Swapping side chains on a nanobody against a barnacle mannose receptor-like protein

The surface this nanobody covers is made of loops, bordered by a helix and parts of strands. It belongs to the macrophage mannose receptor 1-like protein of Amphibalanus amphitrite.

Target: MDARDFRETNKEIRHTSSLRAALSACPGGAGWVETAAGVCHLSLTQTFPPMTADDALVLCGDFEPAATLPEIYSYRDELTLEELSGGADSVWLGLWRFSNNTDFLWPSGDPVTYTNWAAGEPAFGDDECVLMEGADGGWKVASCADSSASVICYLRV

Starting nanobody: QVQLAETGGGLVQPGGARTLSCAASESLSNIFIMGWYRQAPGKPRELVAEITKGGTTTYGDSLKGRFTISRDNAANTVNLQMNNLAPEDTALYYCNAKKQIGFSLDEYWGQGTQVTVSS

Modelled complex:
């Protein structure tokens, strides 16, 4: 049965959730969920305490070598991440800057097309990492090594 | 360590075109930014063009519209198409690669290839 036939049958069968799980490209185990086509998240906000961005990146790589911190390209992506945060005060994003200027980068290298900076952000200074505040508090720069936030891991498949 | 090999340099007449190519020793998917810099005698190295693994391009201020950078993932190369060359474009052109390690970039350079635009 080729993948095209499988997809057509899925639209007609009431067991679509099982078949979607069987067709998911996301890693099995650990709690990875497919949140958009080819995009997987693993929420660790309820299983690990807040940690530095440096430690968060290591932790995500321990679950999957290609995993990074979340990328956001739309308001819908932001809502997805807010849901996955489970009420955490803040979560790390994959957005970062090479220096203390305003040139921010996603780990994928894809363009930064959507932002939700909190008032006064991104602040000038040495802080190179970015966290998302809970309760739609917006994004703020923070120290990769010294600030803490909750962890959600991100994987493209 | 990423090793970079430039080809395509040489002499060209004003108004001419040339393509530079840079081959990388690892898959381009492992390299966050690939690009070209140039250095004319007595001047600092300056950015010509960069392309991220996601395809976002950046060009030096004085070069817009004449130069195009592209990635060829199948050939594992990054190419610089240079059009309408002028004597001011005479320089040693260096391939550059930036790998992301944590929240920093490690930088690697090729040996350079000379482009000379003569009247």
């Amino acid at each position: 049965m080729d993948a095209r036939d499988f997809r057509e049958t899925n639209k007609e069968i009431r067991h679509t959730s099982s078949l979607r799980a069987a067709l998911s490209a996301c890693p099995g185990g650990a709690g990875w969920v497919e949140t958009a086509a080819g995009v997987c998240h693993l929420s660790l906000t309820q299983t690990f305490p807040p940690m530095t961005a440096d430690d968060a990146l290591v932790l995500c790589g321990d679950f999957e070598p290609a995993a990074t911190l979340p990328e956001i390209y739309s308001y819908r992506d932001e809502l997805t991440l807010e849901e996955l945060s489970g009420g955490a005060d803040s979560v790390w994003l994959g957005l970062w800057r090479f220096s203390n200027n305003t040139d921010f980068l996603w780990p994928s290298g894809d363009p930064v097309t959507y932002t939700n900076w909190a008032a006064g952000e991104p602040a000038f200074g040495d802080d190179e990492c970015v966290l998302m505040e809970g309760a739609d508090g917006g994004w703020k720069v923070a120290s990769c090594a010294d600030s803490s936030a909750s962890v959600i891991c991100y994987l493209r498949v | 360590q990423v090793q970079l090999a430039e080809t395509g340099g040489g002499l060209v007449q004003p108004g001419g075109a040339r393509t530079l190519s840079c081959a990388a020793s690892e898959s381009l998917s492992n390299i966050f930014i690939m690009g070209w810099y140039r250095q004319a005698p007595g001047k600092p190295r300056e950015l010509v063009a960069e392309i991220t693994k996601g395809g976002t391009t950046t060009y030096g201020d004085s070069l817009k519209g004449r130069f195009t950078i592209s990635r060829d993932n199948a050939a594992n190369t990054v190419n610089l198409q240079m059009n309408n060359l002028a004597p001011e474009d005479t320089a040693l052109y260096y391939c550059n690669a930036k790998k992301q390690i944590g929240f920093s970039l490690d930088e690697y350079w090729g040996q350079g290839t000379q482009v000379t635009v003569s009247s």

Residues are numbered sequentially along each chain, without an antibody scheme. All structures and binding changes here are computed, and none is confirmed by measurement. Each step swaps binder residues in the parent sequence, the best design so far.

Step 1. Is G54->S/F103->L predicted to affect binding at all?

Result: Yes, it weakens it. In the parent, F103 of CDR3 nestles among target A53, D54, L57, W96, C129 and C144, while G54 of CDR2 grazes target S108 to D110. The variant cannot be placed reliably. Leucine may fill that largely hydrophobic pocket less well than a ring.

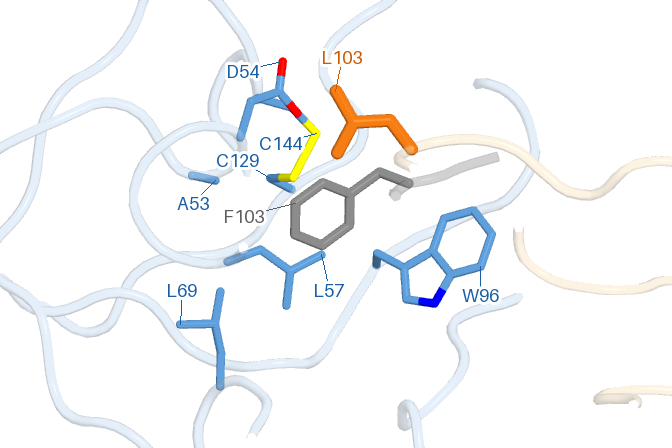
F103->L on the parent's pose near target A53, L57 and W96, with the old side chain gray, the new orange and target residues blue. Here and below, any dashes link polar atoms that lie close in one sampled model; a bond that most other predictions lack is treated as absent in the text.

Step 2. What is the expected binding outcome of F103->P/S104->T?

Result: Probably diminished binding, with no dependable pose. Proline removes the pocket-filling ring and constrains the CDR3 backbone. That seems the likelier cause, since binder S104 only brushes target W96.

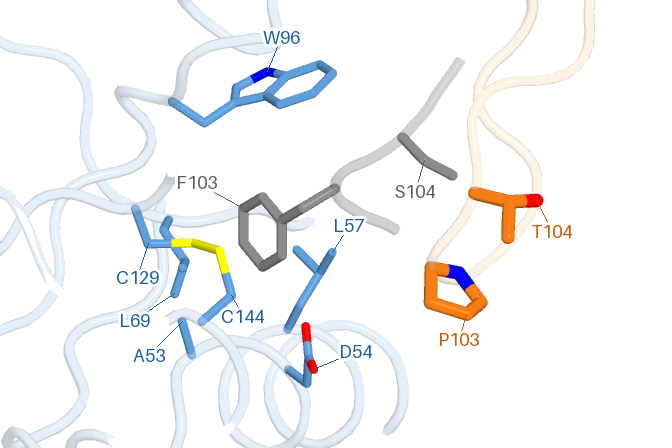
F103->P/S104->T on the parent's pose near target L57, W96 and C129.

Step 3. Does F32->A/E107->D improve predicted binding, or is it a liability?

Result: It improves it greatly. F32 of CDR1 lies against target L105, W106, P107 and G109, whereas alanine hardly reaches that loop. Binder position 107, in CDR3, makes no lasting contact either way.

The gains appear in CDR2. T52 trades its hydrogen bond to the target G109 backbone for a bond and packing with target D110, and K53 forms a backbone-to-backbone bond with target S108. Removing the ring may let CDR2 settle, though neither swap is tested alone. Both enter the parent sequence.

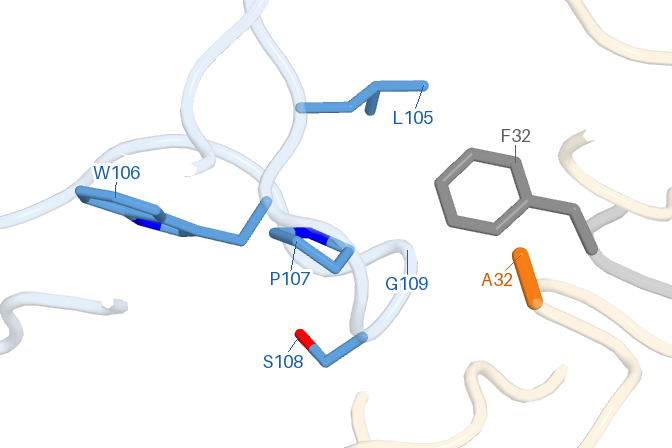
F32->A beside target L105 to G109.

Step 4. If we make K53->R/F103->L, do we lose predicted affinity?

Result: Yes, it falls sharply. The parent's K53 grip on target S108 and its F103 pocket give way to an uncertain placement. Arginine keeps the charge, so suspicion again falls on the lost ring.

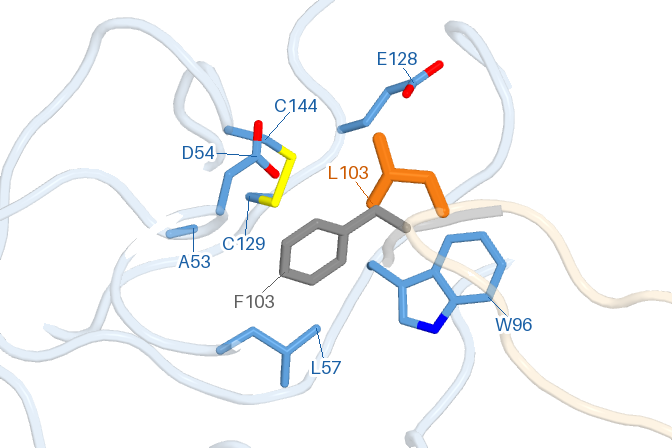
F103->L among target A53, L57, W96 and C144.

Step 5. We need a binder at least as good as the parent sequence. Is G54->S/T56->H expected to clear that bar?

Result: Yes, it roughly matches it. In CDR2, position 56 gives up its hydrogen bond to target D110 and rests on target P111. Position 54 loses a backbone bond to target S108, but as serine it bonds to D110, perhaps compensating. The parent stays.

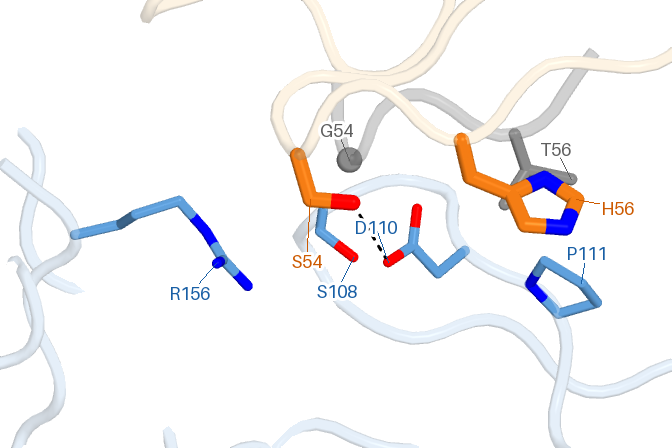
G54->S/T56->H near target S108, D110 and P111.

Step 6. Does K53->P/G55->S do anything to modelled binding?

Result: Yes, it weakens it severely, leaving the pose unresolved. Binder K53 pairs its backbone with target S108, and G55 skims target D110. Proline lacks an amide hydrogen and restricts the backbone, which could disrupt that pairing.

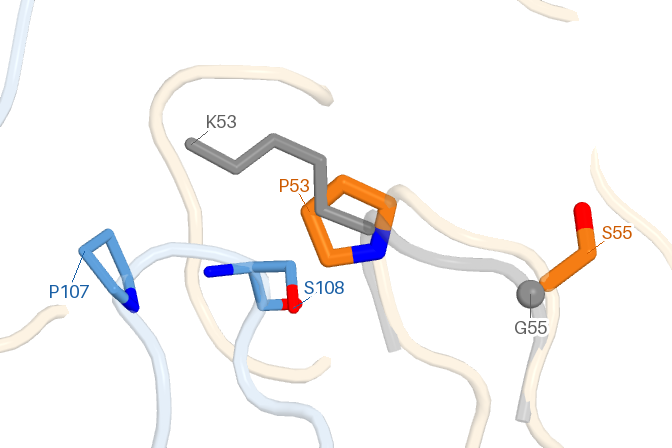
K53->P/G55->S on the parent's pose near target P107 and S108.

Step 7. What binding outcome is expected of T56->R/G102->F?

Result: Probably much diminished binding, with no convincing placement. Arginine could in principle pair with target D110, but may be too long to replace threonine's hydrogen bond. G102 of CDR3 just touches target L57, and a ring there may crowd the pocket.

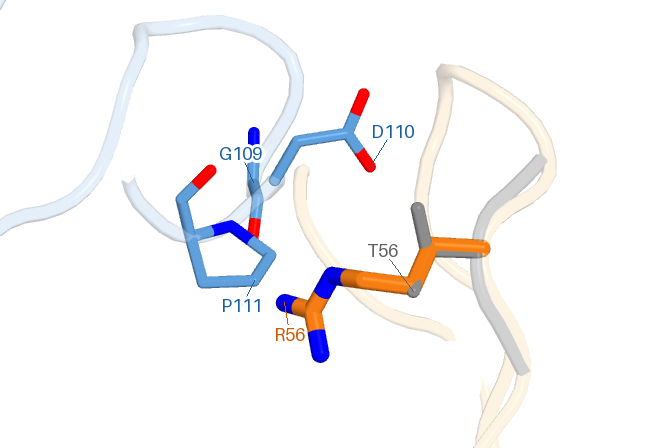
T56->R on the parent's pose near target G109, D110 and P111.

Step 8. Is G102->D/F103->Y a predicted improvement or a liability?

Result: It is a major liability, and the binder's position becomes doubtful. Aspartate brings charge beside target L57, and tyrosine adds a hydroxyl where F103 meets mostly nonpolar neighbors. Either could be costly.

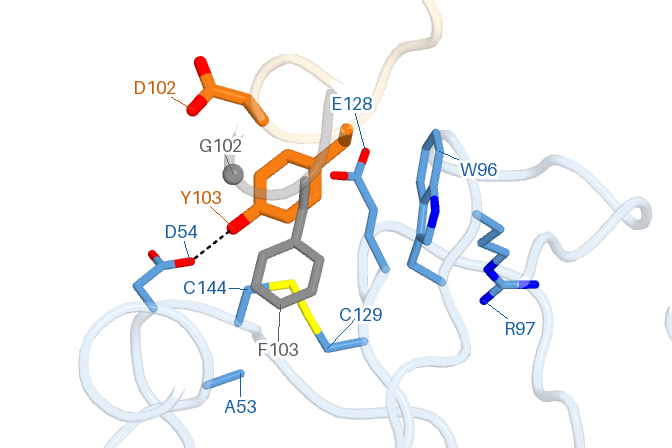
G102->D/F103->Y near target D54, W96 and E128.

Step 9. Does G54->Y/T56->V cost us predicted affinity?

Result: Yes, a great deal, and no trustworthy pose emerges. Valine cannot make the T56 bond to target D110. Tyrosine, unlike the serine of step 5, may be too bulky where binder G54 meets target S108.

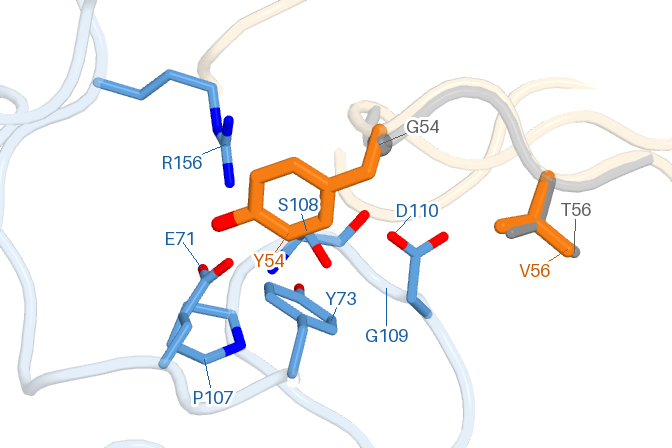
G54->Y/T56->V on the parent's pose near target S108, D110 and R156.

Step 10. Is I33->L/L105->N predicted to be at least as good as the parent sequence?

Result: No, it falls far short, with no settled pose. In the parent, I33 of CDR1 leans on target G109, and L105 of CDR3 on target W96. Polar asparagine is plausibly a poor partner for that ring, though reshaping position 33 may also matter.

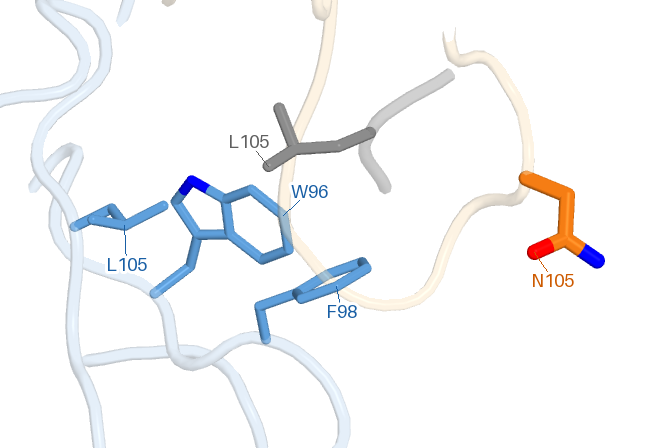
L105->N on the parent's pose near target W96, F98 and L105.

Step 11. Does T52->R/L105->A change computed binding at all?

Result: Yes, it weakens it greatly, and the docking is unreliable. Binder T52 fits against target G109 and bonds to D110, a spot where arginine may lack room. Alanine is probably too short to cover target W96 as leucine does.

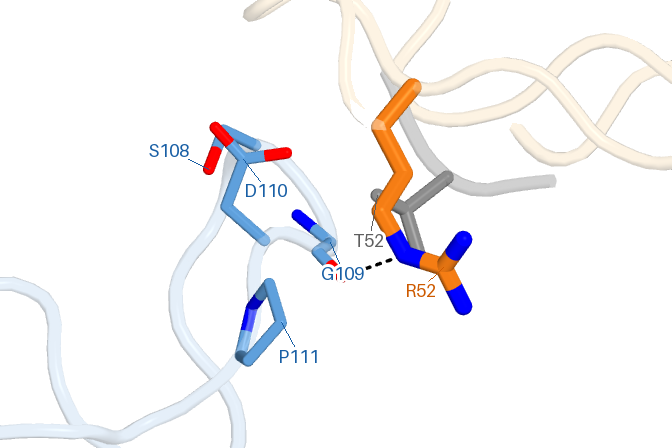
T52->R beside target S108 to P111.

Step 12. What should we expect of G54->L/F103->Y?

Result: Probably much poorer binding, again without a credible pose. Leucine adds bulk where binder G54 bonds to target S108, and tyrosine brings a hydroxyl to the pocket by target W96. Both echo earlier losses, but their effects cannot be separated.

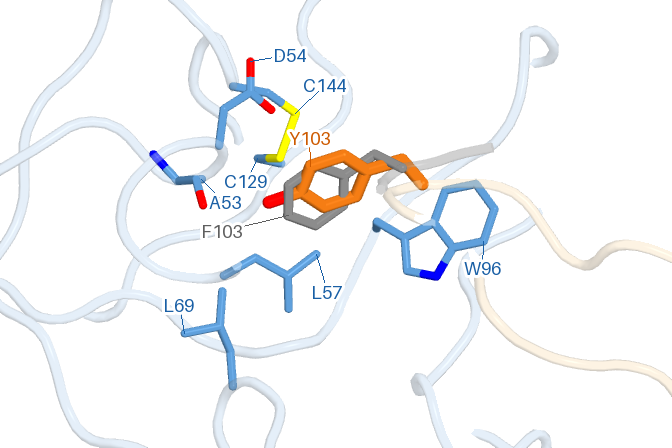
F103->Y among target A53, L57, L69 and W96.

Step 13. Does T56->F/Q100->N help modelled binding, or hurt it?

Result: It hurts badly. Binder position 56 exchanges its bond to target D110 for packing on P111, this time without a serine at 54 to compensate. In CDR3, Q100 packs against and hydrogen-bonds to target W96, while the shorter asparagine bonds to the target P107 backbone instead. The new contacts seem poor substitutes.

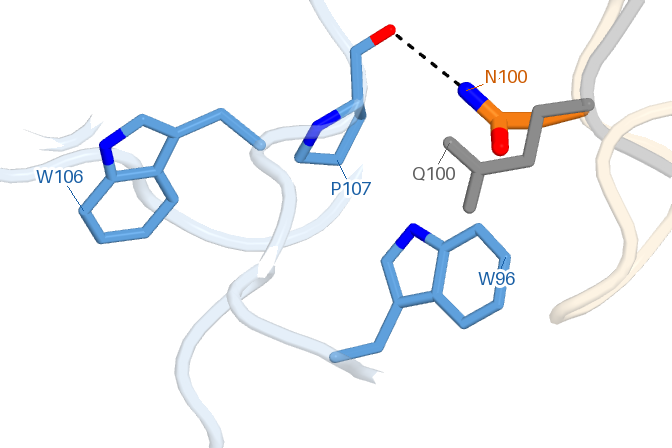
Q100->N near target W96, W106 and P107.

Step 14. If we make S29->L/K53->L, does predicted affinity fall?

Result: No, we gain affinity. L53 keeps lysine's backbone bond and packing with target S108 and adds packing on target R156, perhaps because a like charge is gone. In CDR1, L29 lightly touches target A66 and R156, where serine had no steady partner. Binder F103 also reaches target L69. The credit belongs to the pair, and both swaps are carried forward.

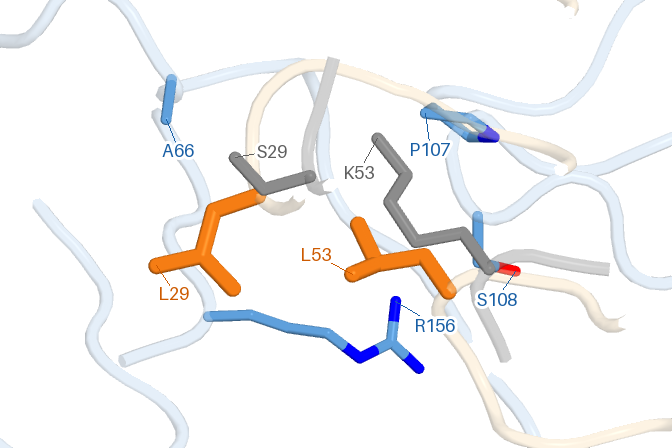
S29->L/K53->L near target A66, S108 and R156.

Step 15. Is L29->Y/G55->P expected to do at least as well as the parent sequence?

Result: Yes, it is about level. Tyrosine rests on target V157 in place of leucine's faint contacts, and proline skims target D110 as glycine does. Both positions seem peripheral, and the parent is retained.

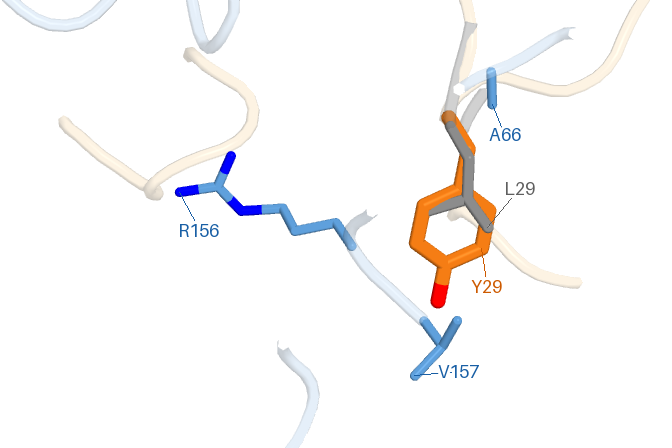
L29->Y near target A66, R156 and V157.

Step 16. Does L29->A/L53->W have any predicted effect on binding?

Result: Yes, it weakens it greatly. Alanine loses the light touch on target A66 and R156, yet tryptophan keeps leucine's contacts with target S108 and R156, and binder T56 gains packing on target P111. The contacts do not explain so large a drop.

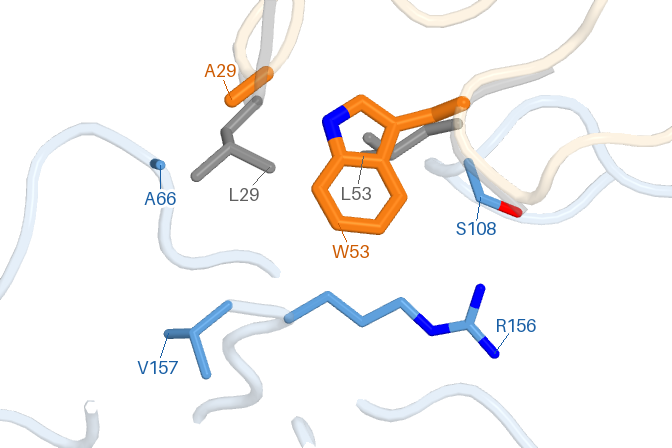
L29->A/L53->W near target A66, S108 and R156.

The best design overall comes from step 14 and carries S29->L/F32->A/K53->L/E107->D. It has a confidently modelled interface and is predicted to bind far better than the start.

Final nanobody: QVQLAETGGGLVQPGGARTLSCAASESLLNIAIMGWYRQAPGKPRELVAEITLGGTTTYGDSLKGRFTISRDNAANTVNLQMNNLAPEDTALYYCNAKKQIGFSLDDYWGQGTQVTVSS

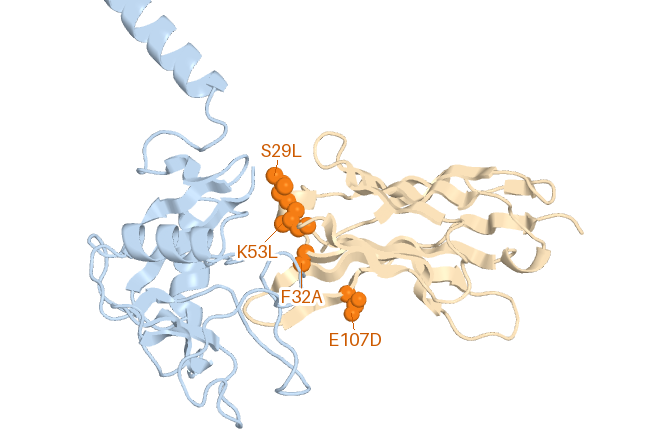
The final complex, with the target pale blue, the binder pale orange and side chains that differ from the start as orange spheres.

Because every step pairs swaps, preferences at single positions are inferences. In CDR3, the predictions favor phenylalanine at 103 for the pocket lined by target A53, L57, L69, W96, C129 and C144. They also favor glutamine at 100 to bond with target W96, and leucine at 105 against target W96 and F98.

In CDR2, they favor small hydroxyl side chains, T52 and T56, bonding to target D110, with leucine at 53 against target S108 and R156. In CDR1, N30 and I33 rest on target A66 and G109, and a small residue at 32 appears preferable. Position 29 tolerates leucine or tyrosine, and 55 glycine or proline.

The predictions argue against replacing binder F103 or G102, shortening Q100 or L105, putting bulk at 52 or 54, placing proline or tryptophan at 53, and giving up a hydrogen bond to target D110 without a replacement.